# Mutations in a minibinder against a Streptomyces HicA toxin

Our target is a HicA family toxin from a Streptomyces type II toxin-antitoxin system.

Target sequence: MVGRELKPSEHPKKDVRHVLEKWASQGWVVRKEGHWGKLYCPCEGLCTAIPIAGSPQNEGAHARKVDRLASRCPLPPDAPNRSLTGRARD

Starting binder: MRDELERIIDRIGRIVDQSEDRDYIQPLEVVARSGLADGDPAQEVAEDGESFAQEIRREVHSEAAERAIRLFEEFIRLYREYMAALAS

Folding the sequences together gives this model.
Amino acid sequence: MVGRELKPSEHPKKDVRHVLEKWASQGWVVRKEGHWGKLYCPCEGLCTAIPIAGSPQNEGAHARKVDRLASRCPLPPDAPNRSLTGRARD
Amino acid sequence: MRDELERIIDRIGRIVDQSEDRDYIQPLEVVARSGLADGDPAQEVAEDGESFAQEIRREVHSEAAERAIRLFEEFIRLYREYMAALAS
Repeated sequence: MVGRELKPSEHPKKDVRHVLEKWASQGWVVRKEGHWGKLYCPCEGLCTAIPIAGSPQNEGAHARKVDRLASRCPLPPDAPNRSLTGRARD
Repeated sequence: MRDELERIIDRIGRIVDQSEDRDYIQPLEVVARSGLADGDPAQEVAEDGESFAQEIRREVHSEAAERAIRLFEEFIRLYREYMAALAS
């Protein structure tokens, strides 16, 4: 079973909270996994799952990376680079 | 040089696939693979990966995690050379 849903407000770093709130407003869901969590797209199946650092060394750079990776998500299910943000697990 | 980078990423991915700690380790694979695919600045890739590595060290005490961190550090050393070569 995947972890519980997290709210973006639970993240300690402002820049990361902001990007999580942006994508949560578009249907993305944050779940507790590993160190802090992952941001999951609303697409059917395992499309895009972006790891979120709980204590990033540079929260601005981390937030920009998360935003960039999330912005790719509307790729078709069969696009060759759809899973660049991570691999399906299990 | 790019082929070597991809081979290191694949080695990290195999550790992820085989590990009980995969949720902790997988971020290293994602940072490396996406950084190479996008041509991200080496310093940003290194900072993001080090953030995840520090979290792994605090929470996971396994040989698999240590191997994955060492592979990511090797990836970064080569990635810096690769990106420098592209700039020349």

All the structures and binding effects that follow are predicted by computer, and none is measured.

## Trial 1: Q to E at position 26

We begin in the binder's second helix with Q to E at position 26, and the design ranks far better. The glutamine hydrogen-bonds to target K38. Glutamate, similar in size but negatively charged, forms salt bridges with target K38 and R87 and rests against R87. Elsewhere, binder V16 meets that arginine, and binder D48 pairs with target K65. Drawing R87 into the interface plausibly explains the gain. This becomes our working design.

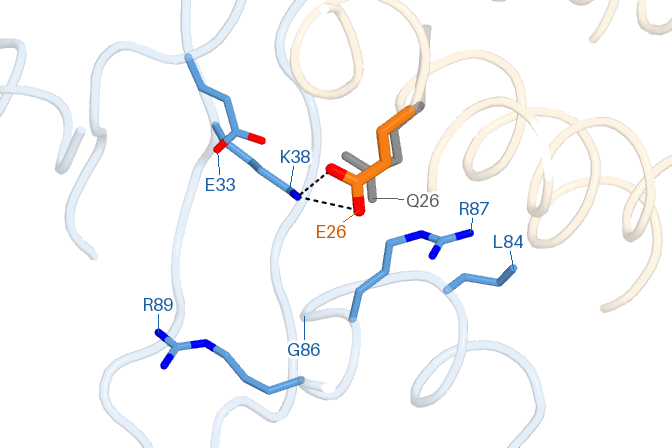
Q to E at position 26 near target K38 and R87, with the old side chain gray, the new one orange and target residues blue. Here and below, any dashes link polar atoms that lie close in one sampled model; the text counts only contacts that most of the models share.

## Trial 2: E to T at position 55, E to K at 59

Next come E to T at position 55 and E to K at position 59, which together rank far worse. Both glutamates sit in the third helix against target H35. Binder E59 hydrogen-bonds to that histidine, and E55 to the backbone of target G54. The variant has no reliable placement, perhaps because those bonds are lost, though we cannot separate the mutations.

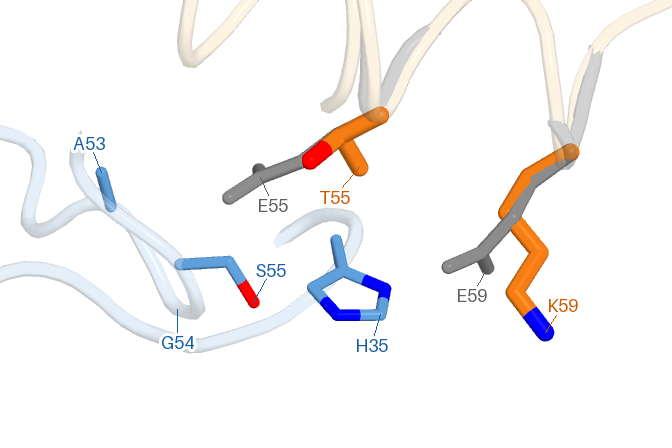
E to T at position 55 and E to K at 59, overlaid on the earlier pose near target H35 and G54.

## Trial 3: V to A at position 16

In the first helix, V to A at position 16 ranks worse. Valine leans on target R87, while the smaller alanine makes no lasting contact. Binder E26 and E29 also lose their salt bridges to R87, although binder V30 picks up target L84. The valine may hold the arginine where the acids can reach it.

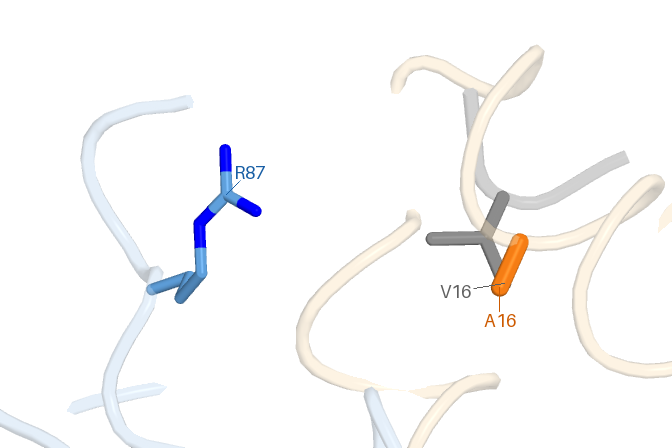
V to A at position 16, beside target R87.

## Trial 4: R to I at position 33, E to A at 55

Pairing R to I at position 33 with E to A at position 55 ranks far worse. Binder R33, in the second helix, lies against target L84, while E55 engages target H35 and G54. With both replaced, the binder's position is uncertain. Isoleucine lacks arginine's reach and alanine's side chain cannot hydrogen-bond, so either could be responsible.

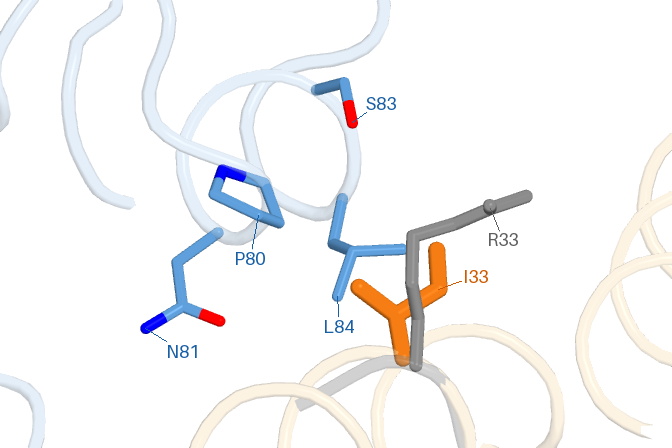
R to I at position 33, overlaid on the earlier pose near target L84.

## Trial 5: E to D at position 26

With E to D at position 26, the design ranks far worse. Glutamate bridges target K38 and R87, but aspartate only grazes target A49, and binder V16 loses R87 too. Notice that the charge is unchanged. A side chain one carbon shorter apparently cannot deliver it to the same partners.

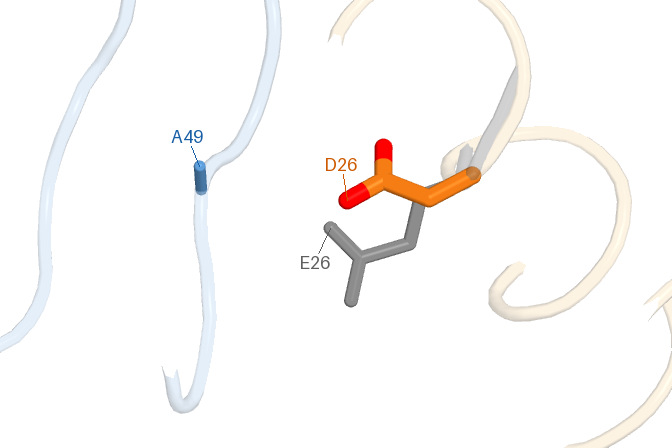
E to D at position 26 near target A49, with the old binder overlaid on the new pose.

## Trial 6: D to S at position 23, R to Q at 33, E to H at 55

Now we combine D to S at position 23, R to Q at position 33 and E to H at position 55, and the result ranks far worse. Binder D23, in the second helix, sits against the like-charged target E33, so serine might ease a repulsion. But the binder's contacts with target L84, H35 and G54 are put at risk too. No dependable complex emerges to tell these effects apart.

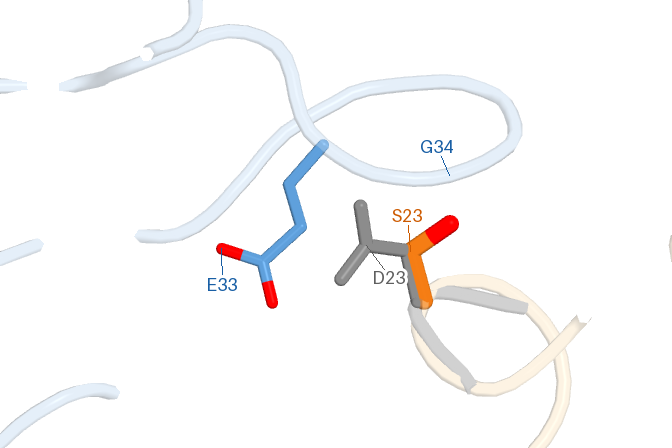
D to S at position 23, overlaid on the earlier pose near target E33 and G34.

## Trial 7: E to Y at position 26

The mutation E to Y at position 26 ranks far worse. Tyrosine is bulky and neutral, so it cannot reproduce the salt bridges to target K38 and R87. Its ring may also fit poorly, but the modelled placement is too uncertain to show that.

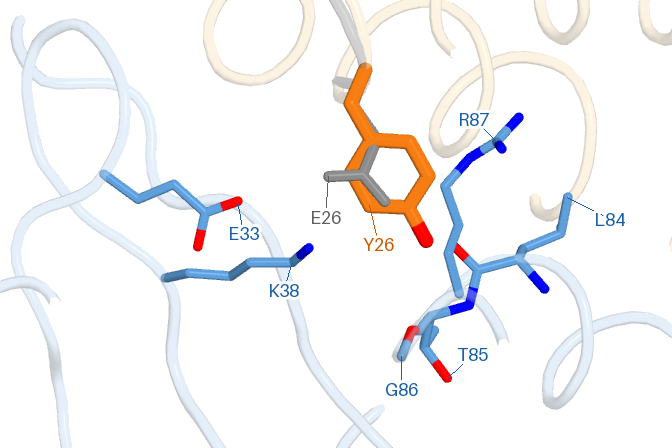
E to Y at position 26, overlaid on the earlier pose near target K38 and R87.

## Trial 8: E to R at position 26, Q to E at 54, E to F at 55

Taken together, E to R at position 26, Q to E at position 54 and E to F at position 55 rank far worse. No convincing arrangement is predicted. Arginine would bring positive charge toward target K38 and R87, and phenylalanine would forfeit the hydrogen bond to target G54. Binder Q54, in the third helix, only brushes target Q57, so it has less contact to lose.

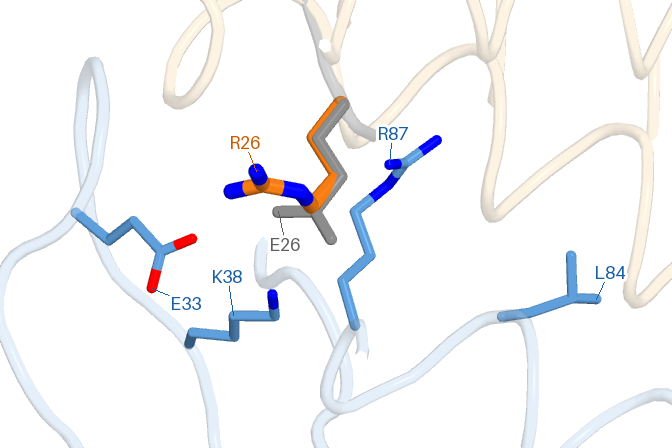
E to R at position 26, overlaid on the earlier pose near target K38 and R87.

## Trial 9: V to I at position 16, E to D at 29, E to I at 59

A variant with V to I at position 16, E to D at position 29 and E to I at position 59 ranks far worse. In the working design, binder V16 and E29 hold target R87, and binder E59 holds target H35. None of the replacements, one in each helix, keeps a consistent contact. The binder shifts, and its E26 loses the salt bridge to R87. Disturbing both patches at once may be too much.

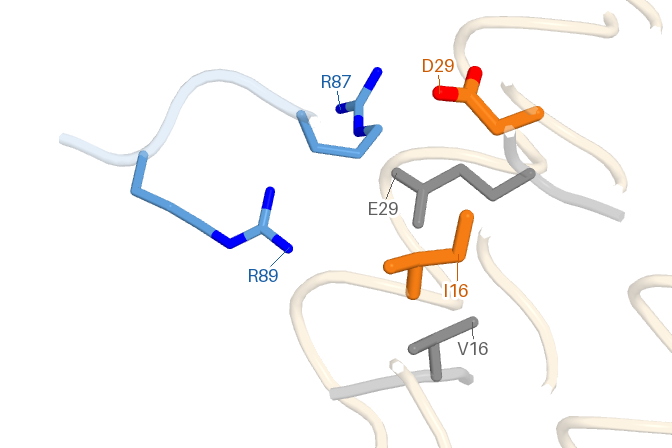
E to D at position 29 and V to I at 16, near target R87 and R89.

## Trial 10: E to L at position 26, R to Y at 58

When we make E to L at position 26 and R to Y at position 58, the design ranks far worse. Leucine offers no charge to target K38 and R87, while binder R58, in the third helix, only skims target H35 to begin with. That suggests position 26, but two mutations and no trustworthy structure leave the question open.

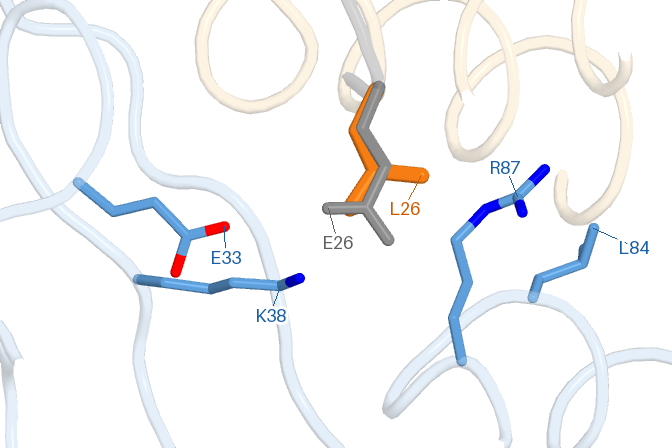
E to L at position 26, overlaid on the earlier pose near target K38 and R87.

## Trial 11: R to P at position 33

On its own, R to P at position 33 ranks far worse. The contact with target L84 disappears, and binder V16, D17 and E26 each lose an interaction with target R87. Proline lacks the backbone hydrogen a helix relies on, so distortion of the second helix could explain these distant losses.

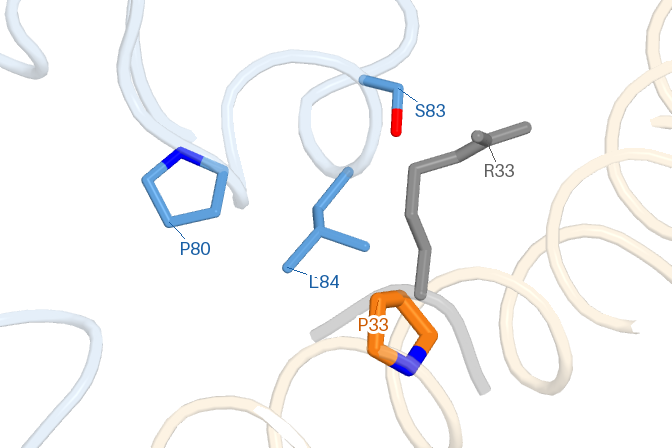
R to P at position 33, near target P80, S83 and L84.

## Trial 12: D to H at position 23, V to F at 30

Next come D to H at position 23 and V to F at position 30, which together rank better. Histidine replaces the like-charge pairing with target E33 by a hydrogen bond. Further along the second helix, valine touches target P51, whereas phenylalanine spreads across target I50, P51, L69 and T85.

Relieving repulsion and covering a largely hydrophobic patch could both improve predicted binding, so neither gets sole credit. Binder E26 loses its salt bridge to target R87 along the way. Both mutations enter the working design.

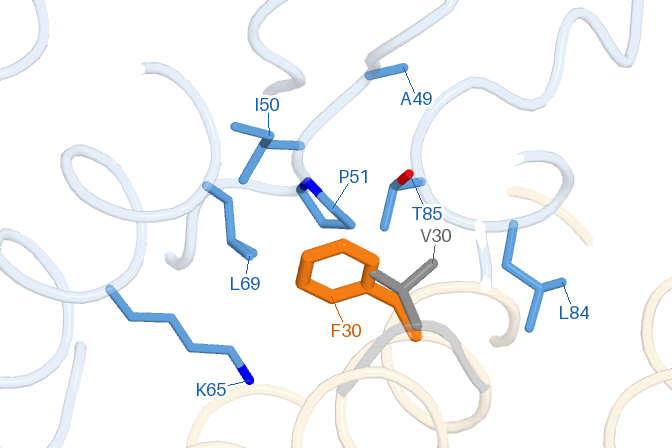
V to F at position 30, among target I50, P51, L69 and T85.

## Trial 13: E to Q at position 26, D to E at 48, E to D at 59

Now we combine E to Q at position 26, D to E at position 48 and E to D at position 59, and the result ranks better. By this stage, binder E26 pairs with target K38 but no longer R87, and lies near the negative target E33. Returning to glutamine keeps a hydrogen bond to K38 and probably removes a repulsion.

In the third helix, binder E48 retains the hydrogen bond to target H62 and the salt bridge to target K65, and adds packing against that lysine. Binder D59 holds target H35 as glutamate does. We carry all three mutations forward.

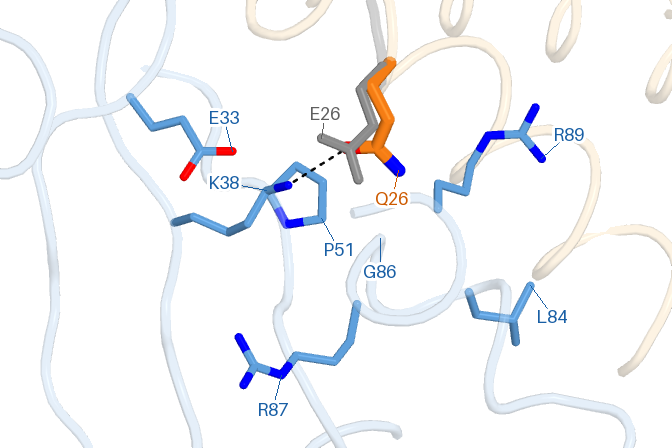
E to Q at position 26, near target E33, K38 and R87.

## Trial 14: E to Q at position 47, F to E at 52

With E to Q at position 47 and F to E at position 52, the design ranks far worse. In the third helix, binder E47 hydrogen-bonds to target N58, and binder F52 nestles among target P51, I52, A53 and H62. The variant cannot be placed reliably. Burying a charge on that mostly nonpolar surface is the likelier problem.

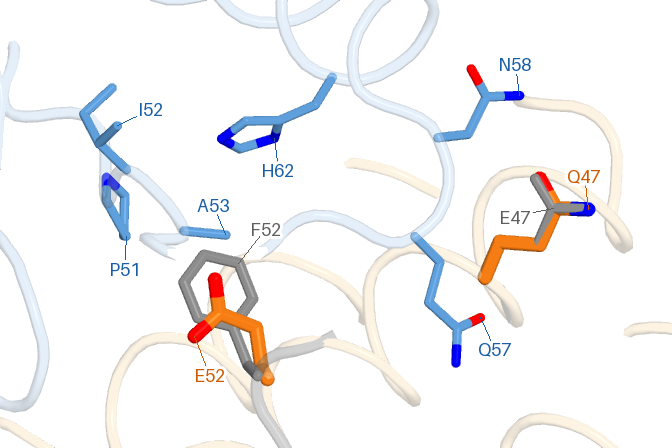
F to E at position 52 and E to Q at 47, overlaid on the earlier pose near target P51, N58 and H62.

## Trial 15: E to D at position 48

The reversal E to D at position 48 ranks about the same. Aspartate keeps the bonds to target H62 and K65 and gives up only the extra packing. This suggests that the gain in trial 13 owes more to position 26 or 59. The working design keeps E48.

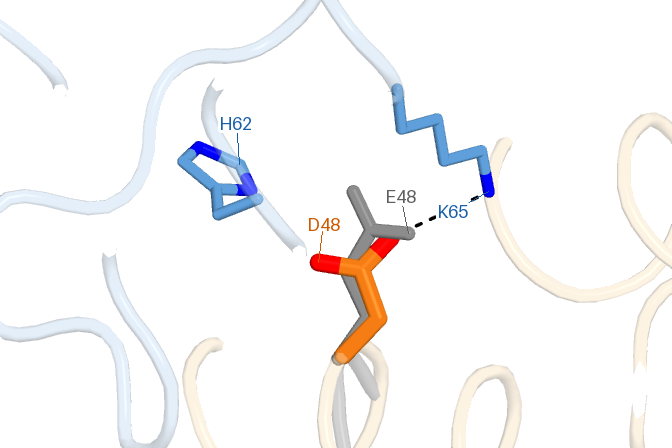
E to D at position 48, beside target H62 and K65.

## Trial 16: S to V at position 34, D to I at 40, F to A at 52

Together, S to V at position 34, D to I at position 40 and F to A at position 52 rank far worse. Binder S34, in the second helix, hydrogen-bonds to target K65, and binder D40, in a loop, pairs with target R68. Nonpolar replacements can do neither, and alanine removes the ring at position 52. Any of these losses might explain why no clear binding arrangement is predicted.

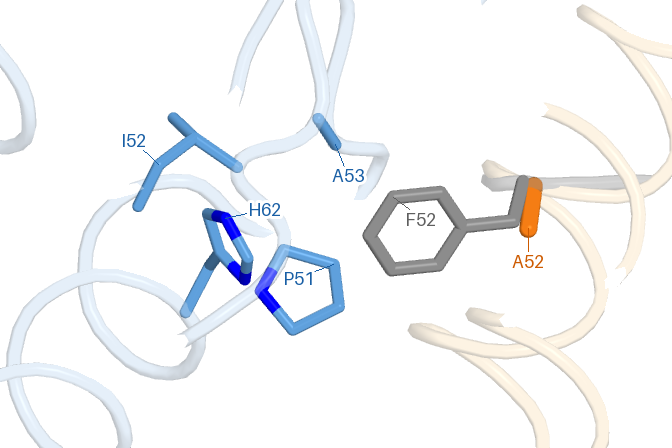
F to A at position 52, overlaid on the earlier pose near target P51, I52, A53 and H62.

## Trial 17: E to Q at position 47

Made alone, E to Q at position 47 ranks about the same, and the working design keeps E47. The hydrogen bond to target N58 gives way to glancing contact with target Q57 and N58. That bond appears dispensable, which points to position 52 as the cause in trial 14.

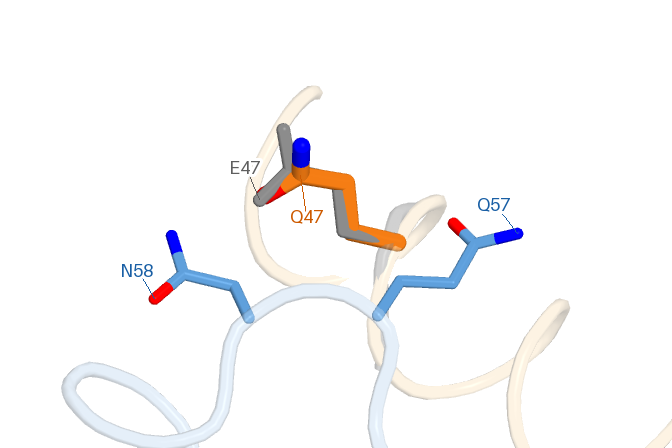
E to Q at position 47, beside target Q57 and N58.

## The final design and what the target wants

The best design comes from trial 13 and ranks far better than the start, with a confidently predicted interface. It carries H23, F30, E48 and D59, with position 26 back at glutamine.

Final sequence: MRDELERIIDRIGRIVDQSEDRHYIQPLEFVARSGLADGDPAQEVAEEGESFAQEIRRDVHSEAAERAIRLFEEFIRLYREYMAALAS

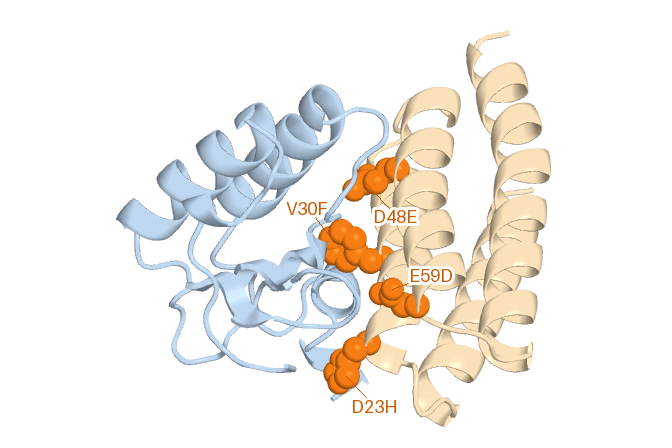
The final complex, with the target pale blue, the binder pale orange and side chains that differ from the start as orange spheres.

The predictions favor a binder whose second and third helices place F30 and F52 on the hydrophobic surface around target P51. Polar partners surround them: binder H23 for target E33, binder E55 and an acid at 59 for target H35 and the backbone around G54, and either acid at binder position 48 for target H62 and K65. Binder D38 and D40 complement the target's R68 and R72, though neither is tested alone.

At binder position 26, the predictions favor a polar side chain long enough to reach target K38: glutamate when it also engages R87, with glutamine suitable once that bridge is gone. They disfavor aspartate or tyrosine there, alanine at 16 and proline at 33. Every variant replacing binder F52 or E55 also ranks far worse, always alongside other mutations, so the cautious choice is to keep both.